# Side-chain replacements in a minibinder for an RNA 2',3'-cyclic phosphodiesterase

Target, the RNA 2',3'-cyclic phosphodiesterase from Methylomonas: MKRLFFALWPDQNTRQQCQQVIQSLPGQGKPVVANNLHVTLVFLGNIDQARQIAITKAANTIDIQPMRLIFNHLNFWKKPAVVCLVAEQVDPAVSNLVAQLSMSARQLGIELDDRPYKPHITLLRKAKSQVNIDFNPIHWQSNSFCLVESCSTTSGVEYRVIERWTMPD

Starting minibinder, 68 residues: MPEPYTIEEIEEIRRRVDYEAIDSRRAHARLRELGADEELINELAILEEEEIEEYVEALLEVARELEQ

Backbone model:
Amino acid sequence: MKRLFFALWPDQNTRQQCQQVIQSLPGQGKPVVANNLHVTLVFLGNIDQARQIAITKAANTIDIQPMRLIFNHLNFWKKPAVVCLVAEQVDPAVSNLVAQLSMSARQLGIELDDRPYKPHITLLRKAKSQVNIDFNPIHWQSNSFCLVESCSTTSGVEYRVIERWTMPD
Amino acid sequence: MPEPYTIEEIEEIRRRVDYEAIDSRRAHARLRELGADEELINELAILEEEEIEEYVEALLEVARELEQ
Repeated sequence: MKRLFFALWPDQNTRQQCQQVIQSLPGQGKPVVANNLHVTLVFLGNIDQARQIAITKAANTIDIQPMRLIFNHLNFWKKPAVVCLVAEQVDPAVSNLVAQLSMSARQLGIELDDRPYKPHITLLRKAKSQVNIDFNPIHWQSNSFCLVESCSTTSGVEYRVIERWTMPD
Repeated sequence: MPEPYTIEEIEEIRRRVDYEAIDSRRAHARLRELGADEELINELAILEEEEIEEYVEALLEVARELEQ
């Protein structure tokens, strides 16, 4: 069993912009390390090897479109105690990908919790309050998506990209 | 429909340090029974992929608050 999710994985330039926002935050909470920055598309939960193979095969059939994300707000979510970058508008390419991946997962008997999709990047954990700073909106176009394993370690979470799907040139 | 956890079942997962065994659908079903709205559940779900221990702790905290 592996804890798996589909995600958009930021390129180096996007990661650097996120780190600049983190550096401007008040010195409270625990910053997310650069290698862990991502946008979740669909969280699958604990998945056996047979379902991992099947969902990978299903994802191979997706016709990938360019996915534009504009992160222009910081939100504090009190109960999880996180500060996130959020996108106020969702590019239809992103929501269509989420819908396709979710449908494929359900067809394989993976039960998903139905919720509205809201793309975000977690910047700060163990946060205590809302943060109001000015920052240049982060514009990112992704041409790929990933299947990622979430591994709990003694020093925190580690993410391992298992598979990547990229739009052909 | 998944059978909602009891709070004691979630507590047992924590006690056994068996965080990976958590089934979020059952946990969220319990929170819905207790009156949690979907915005709260959506916020908590962020922790599931990022910090599974914090997720379980937050589930228990919220469930206990809603019971009161």

The target site spans strands and loops. It offers aromatic side chains (Phe5, Phe43, Trp77), polar groups (His38, Thr40) and several positive charges (Arg3, Lys79, Arg115, Arg125). All structures and binding effects here are computed rather than measured, and only experiments could confirm them.

Each round makes one replacement in the binder and compares it with the parent sequence, the best design up to that point.

## Round 1

How does p.Ile46Asn fare in helix 3? It ranks lower. Ile46 rests against target Trp77 and His120, whereas the variant has no reliable modelled placement. A polar amide probably substitutes poorly for hydrocarbon against these rings.

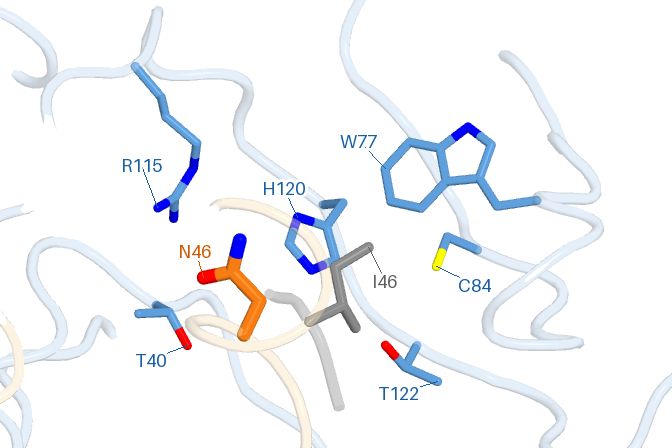
Binder p.Ile46Asn is overlaid on the parent's pose near Trp77 and His120, with the old side chain gray, the new one orange and target residues blue. The close-ups each come from a single predicted structure, whose polar contacts are dashed; a bond that most other predictions lack is treated as absent in the text.

## Round 2

What follows from p.Glu43Tyr, also in helix 3? The variant is a poorer predicted binder. Glu43 lies against target Trp77 and Pro80. With tyrosine the complex cannot be modelled with confidence, so the cause is uncertain.

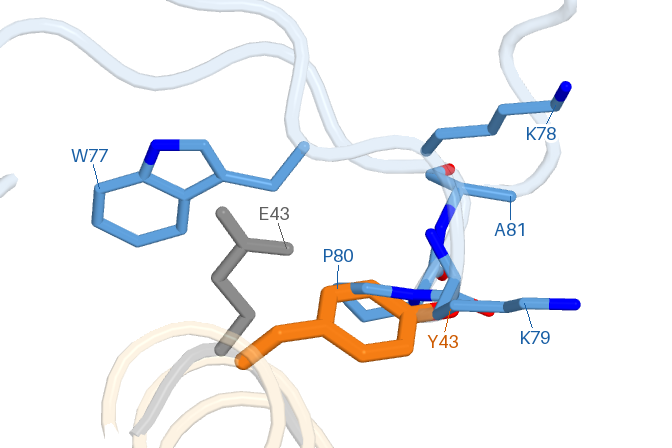
Binder p.Glu43Tyr is overlaid on the parent's pose near target Trp77 and Pro80.

## Round 3

What does p.Glu49Lys do in the loop after helix 3? The calculation disfavors it. Glu49 hydrogen-bonds to target His38 and Thr40 and touches Phe43, while its backbone bonds to Ser150 and Tyr159. The variant's placement is uncertain, but lysine cannot accept hydrogen bonds as a carboxylate does.

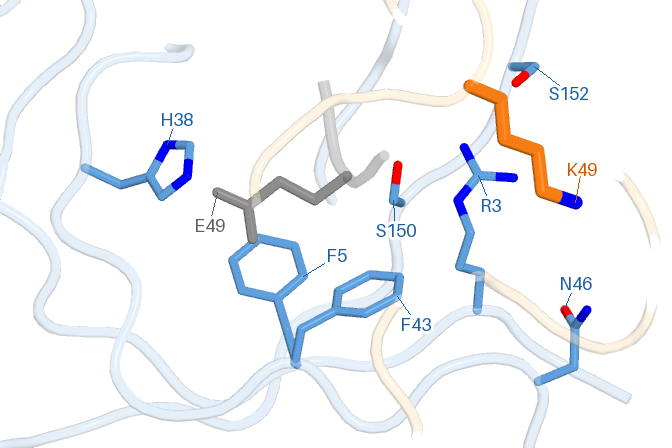
Binder p.Glu49Lys is overlaid on the parent's pose near target His38 and Phe43.

## Round 4

How does p.Asn42Asp in helix 3 compare? It ranks about level with the parent sequence. Asn42 touches and hydrogen-bonds to target Arg115. Aspartate could in principle pair with that arginine, but no dependable pose emerges to show it.

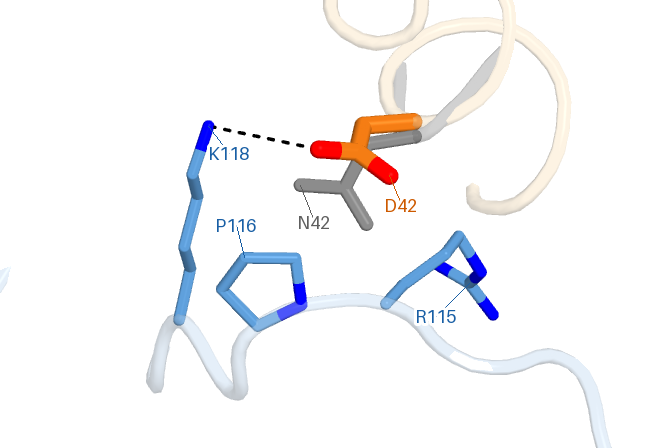
Binder p.Asn42Asp is shown with target Arg115, Pro116 and Lys118.

## Round 5

And p.Asn42Gln at the same position? The score is essentially unchanged. The longer amide trades the hydrogen bond to target Arg115 for one to the Pro116 backbone, and touches both Arg115 and Lys118. The parent sequence stays.

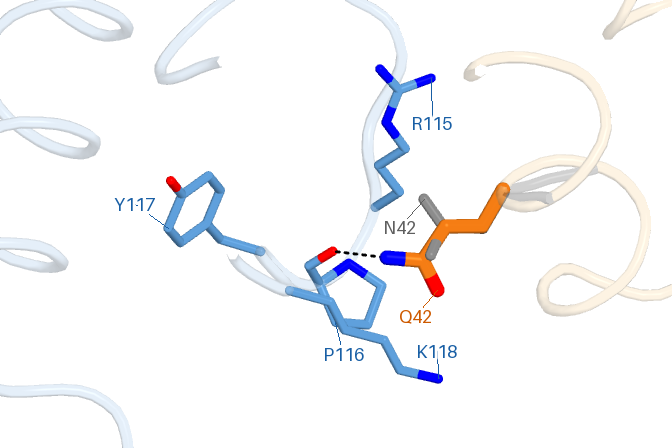
Binder p.Asn42Gln is shown with target Arg115, Pro116 and Lys118.

## Round 6

What comes of p.Arg25Tyr in helix 2? It is superior by the score and enters the parent sequence. Arg25 forms a salt bridge with target Glu111, whereas tyrosine lies against both Glu111 and Leu112. Binder Pro2 also gains contact with Glu111, so broader packing may outweigh the lost charge pair.

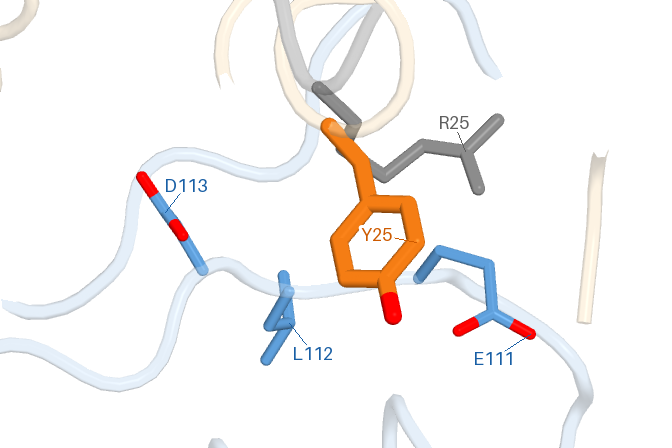
Binder p.Arg25Tyr is shown with target Glu111, Leu112 and Asp113.

## Round 7

How does the loop respond to p.Glu49Asp? The variant is a far better predicted binder and becomes the parent sequence. After round 6, Glu49 contacts only target Thr40 and Phe43. Aspartate keeps the Thr40 hydrogen bond and Phe43 packing, adds Phe5, and restores the bonds to His38, Ser150 and Tyr159.

Nearby, binder Glu48 gains a salt bridge with target Arg115. The shorter side chain may seat the whole loop better.

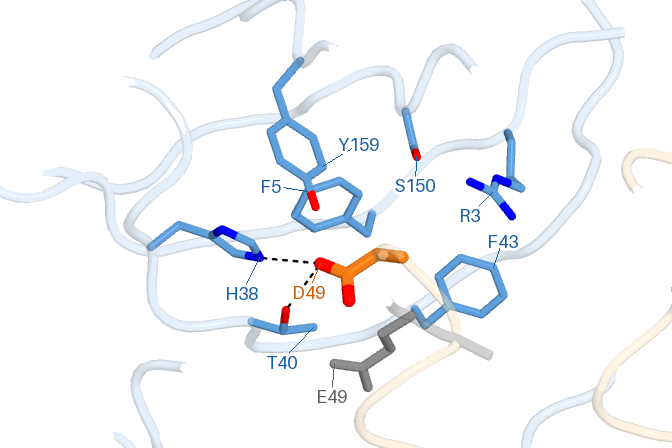
Binder p.Glu49Asp is shown with target Phe5, His38, Thr40 and Phe43.

## Round 8

What is the effect of p.Glu38Leu in helix 3? It ranks far lower. Glu38 only grazes target Arg115, and the variant cannot be placed reliably. Direct contacts do not explain so large a drop, though losing a negative charge near arginine may contribute.

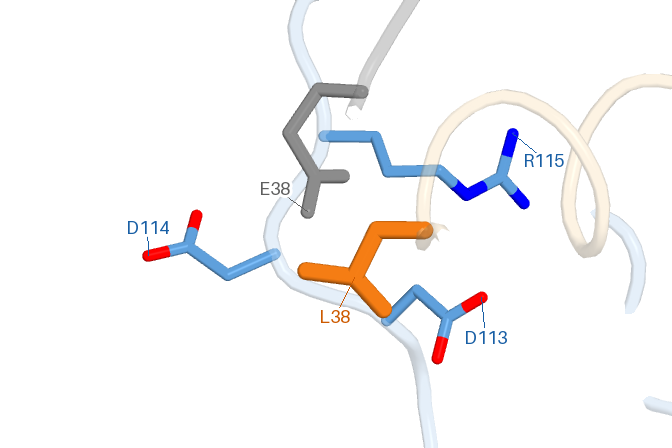
Binder p.Glu38Leu is overlaid on the parent's pose near target Asp113 and Arg115.

## Round 9

Where does p.Ala45Ser in helix 3 stand? It is inferior by the score. Alanine makes only glancing contact with target Arg115, while serine hydrogen-bonds to it. Serine's weaker helix preference, or the cost of stripping water from its hydroxyl, may outweigh that bond.

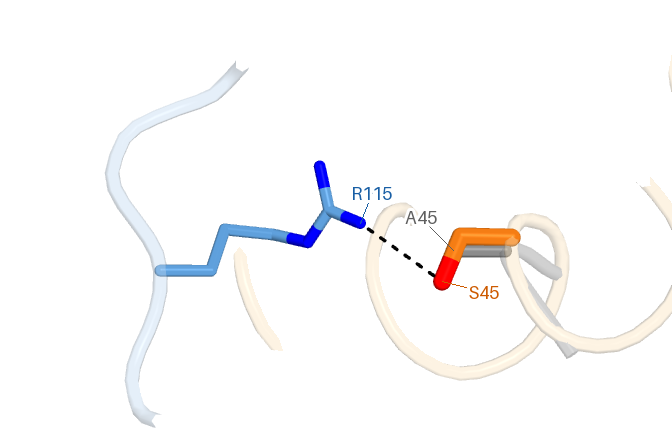
Binder p.Ala45Ser is shown with target Arg115.

## Round 10

How is p.Leu47Met in helix 3 judged? The calculation strongly disfavors it. Leu47 sits against target Pro80, and the methionine variant yields no trustworthy pose. Both residues are hydrophobic, so leucine's branched shape may be what matters.

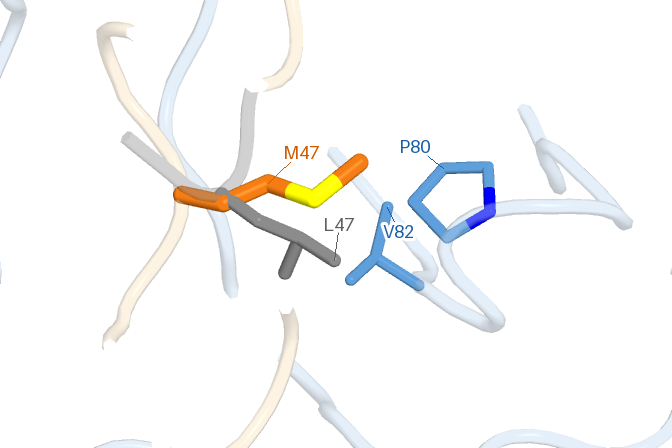
Binder p.Leu47Met is overlaid on the parent's pose near target Pro80 and Val82.

## Round 11

What happens with p.Asp49Gln in the loop? The variant is a much poorer predicted binder. Glutamine retains aspartate's target partners, including His38 and Thr40, although binder Ile46 loses touch with target Cys84. The local contacts leave the drop unexplained, but the results at position 49 together suggest that both short length and negative charge matter.

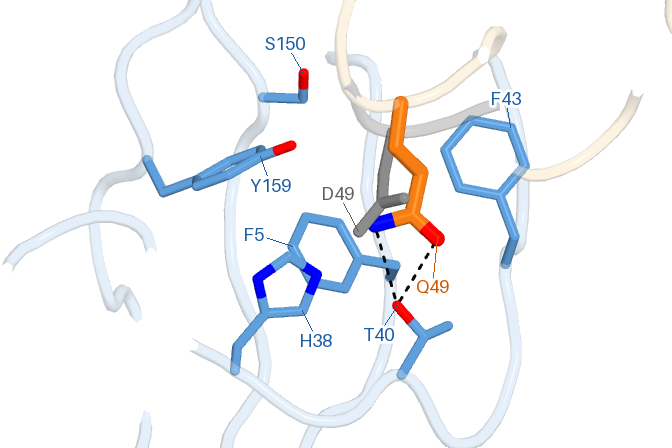
Binder p.Asp49Gln is shown with target Phe5, His38, Thr40 and Phe43.

## Round 12

How does p.Asn42Glu perform in helix 3? It ranks lower. Glutamate gives up asparagine's packing and hydrogen bond with target Arg115 and forms a salt bridge with Lys118. Leaving Arg115 may be the cost, since the equally long glutamine keeps touching it and ranks level in round 5.

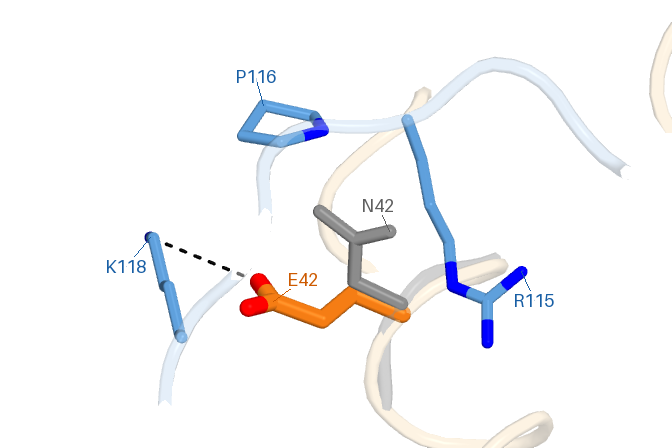
Binder p.Asn42Glu is shown with target Arg115 and Lys118.

## Round 13

What does p.Glu65Thr bring to helix 4? The calculation is nearly indifferent, and the parent sequence stays. Glu65 forms a salt bridge with target Lys79, while threonine has no lasting partner. That charge pair appears to contribute little.

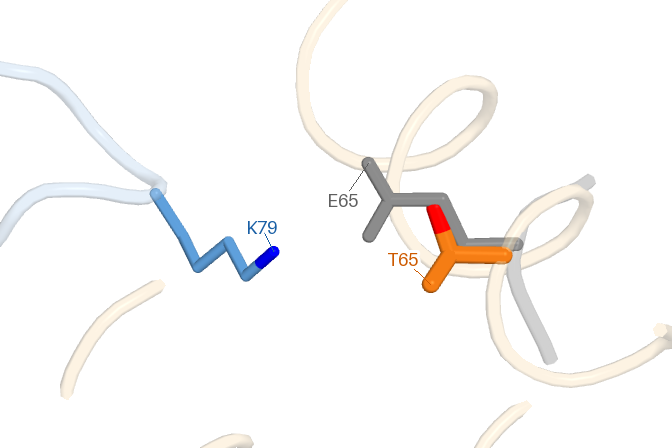
Binder p.Glu65Thr is shown with target Lys79.

## Round 14

How does p.Glu48Arg fare at the end of helix 3? It is far inferior by the score. Glu48 pairs with target Arg115, leans on Phe43 and bonds to Arg3 through its backbone. The variant's pose is uncertain, but reversing the charge plausibly turns attraction to Arg115 into repulsion.

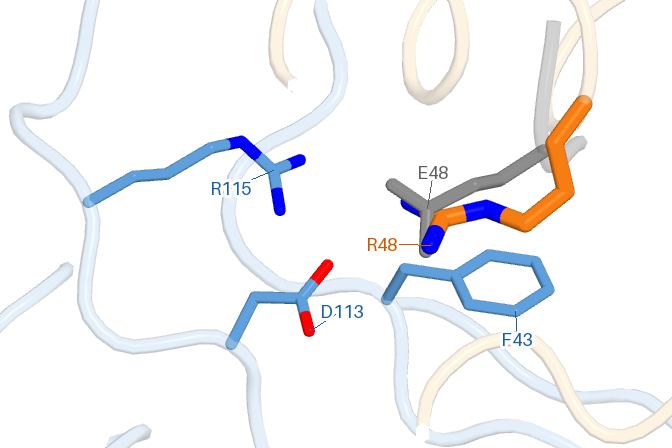
Binder p.Glu48Arg is shown with target Phe43, Asp113 and Arg115.

## Round 15

And p.Glu48Pro? This also ranks far lower, again without a credible pose. Like arginine, proline cannot supply glutamate's salt bridge to target Arg115. Its ring may also distort the backbone that bonds to target Arg3.

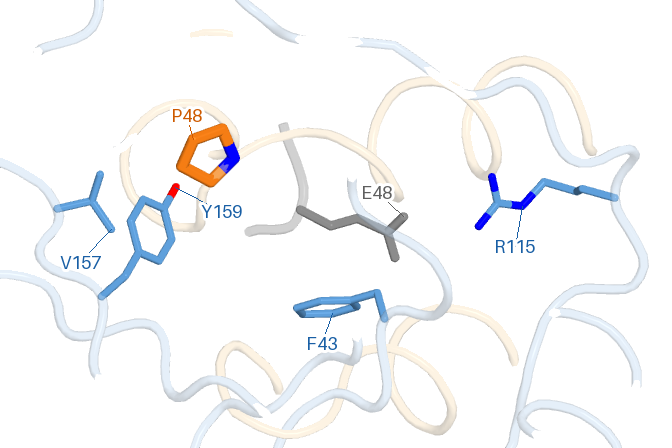
Binder p.Glu48Pro is overlaid on the parent's pose near target Phe43 and Arg115.

## Round 16

What results from p.Glu20Gln in the loop before helix 2? Predicted binding is about the same, and the replacement is not kept. Glutamine preserves hydrogen bonds to target Asn46 and Ser152, exchanging a bond to the Ser152 backbone for packing on that residue. Charge seems dispensable here.

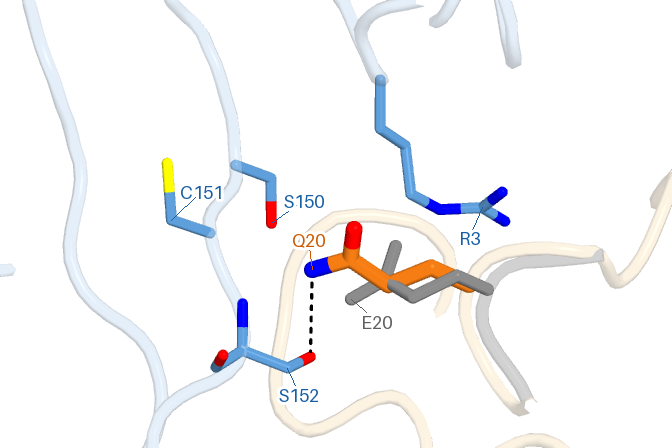
Binder p.Glu20Gln is shown with target Arg3 and Ser152.

## Round 17

How does p.Glu43Lys in helix 3 compare? It is strongly disfavored by the calculation. Glutamate packs against target Trp77 and Pro80, whereas the lysine variant has no convincing placement. A positive charge may be unwelcome near target Lys79.

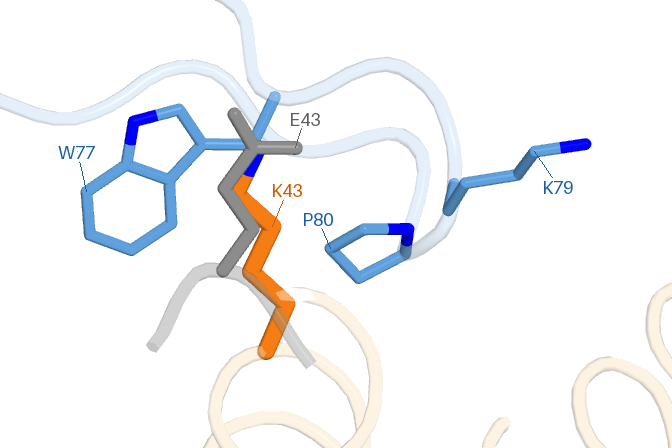
Binder p.Glu43Lys is shown with target Trp77, Lys79 and Pro80.

## Round 18

What does p.Glu43Tyr do in the current parent sequence? It gives a far poorer predicted binder. Tyrosine touches target Trp77 and Pro80 just as glutamate does, though binder Glu51 loses a hydrogen bond to the backbone of target Val157. The local contacts offer no explanation, but both tyrosine and lysine remove a negative charge that may matter.

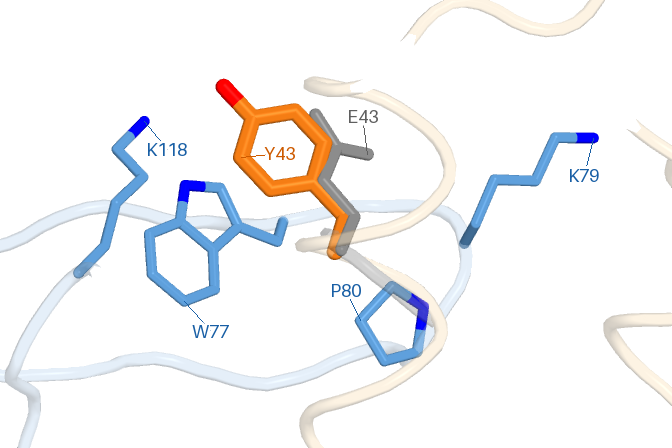
Binder p.Glu43Tyr is shown with target Trp77, Lys79 and Pro80.

## Round 19

What follows from p.Glu50Met in the loop after helix 3? It ranks higher and is carried forward. In the parent sequence, Glu50 only rests against target Thr122. Methionine keeps that contact, adds packing on Arg125 and makes a backbone hydrogen bond to Arg3. A flexible nonpolar chain probably suits this spot better than a carboxylate with no salt bridge.

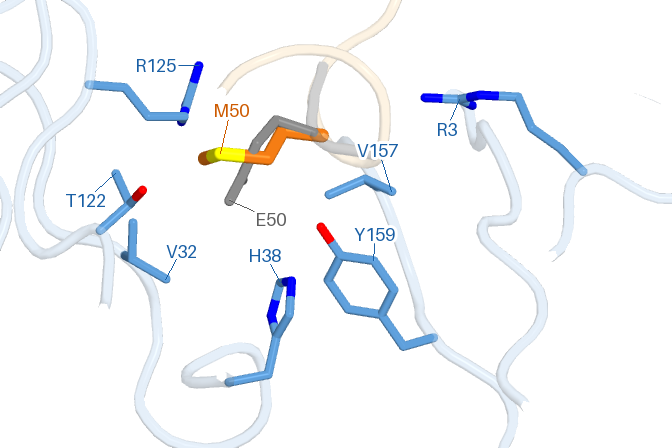
Binder p.Glu50Met is shown with target Arg3, Thr122 and Arg125.

## What this target wants from a binder

The best design carries p.Arg25Tyr + p.Glu49Asp + p.Glu50Met. It ranks far higher than the start, and its interface is predicted with confidence.

Final sequence: MPEPYTIEEIEEIRRRVDYEAIDSYRAHARLRELGADEELINELAILEDMEIEEYVEALLEVARELEQ

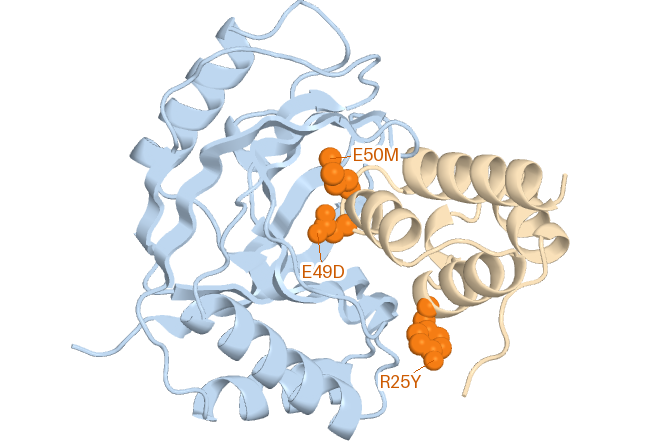
The final complex shows the target in pale blue and the binder in pale orange, with side chains that differ from the start as orange spheres.

The predictions place the core of the interface on binder helix 3 and the following loop. They favor a short carboxylate, Asp49, at target His38 and Thr40, flanked by acidic Glu48 facing Arg115 and nonpolar Met50 against Thr122 and Arg125. They also favor branched hydrophobic side chains, Ile46 and Leu47, against the target's Trp77 and Pro80 patch, and aromatic Tyr25 against target Glu111 and Leu112.

Binder positions 38 and 43 do best with glutamate among the residues tried, and position 45 with alanine. Positions 20 and 65 tolerate a neutral polar residue, while position 42 accepts either amide but fares worse with glutamate.

The calculations argue against positive charges at binder positions 43, 48 and 49, tyrosine at 43, asparagine at 46, methionine at 47, proline at 48 and glutamine at 49. A new hydrogen bond or salt bridge does not by itself ensure better predicted binding.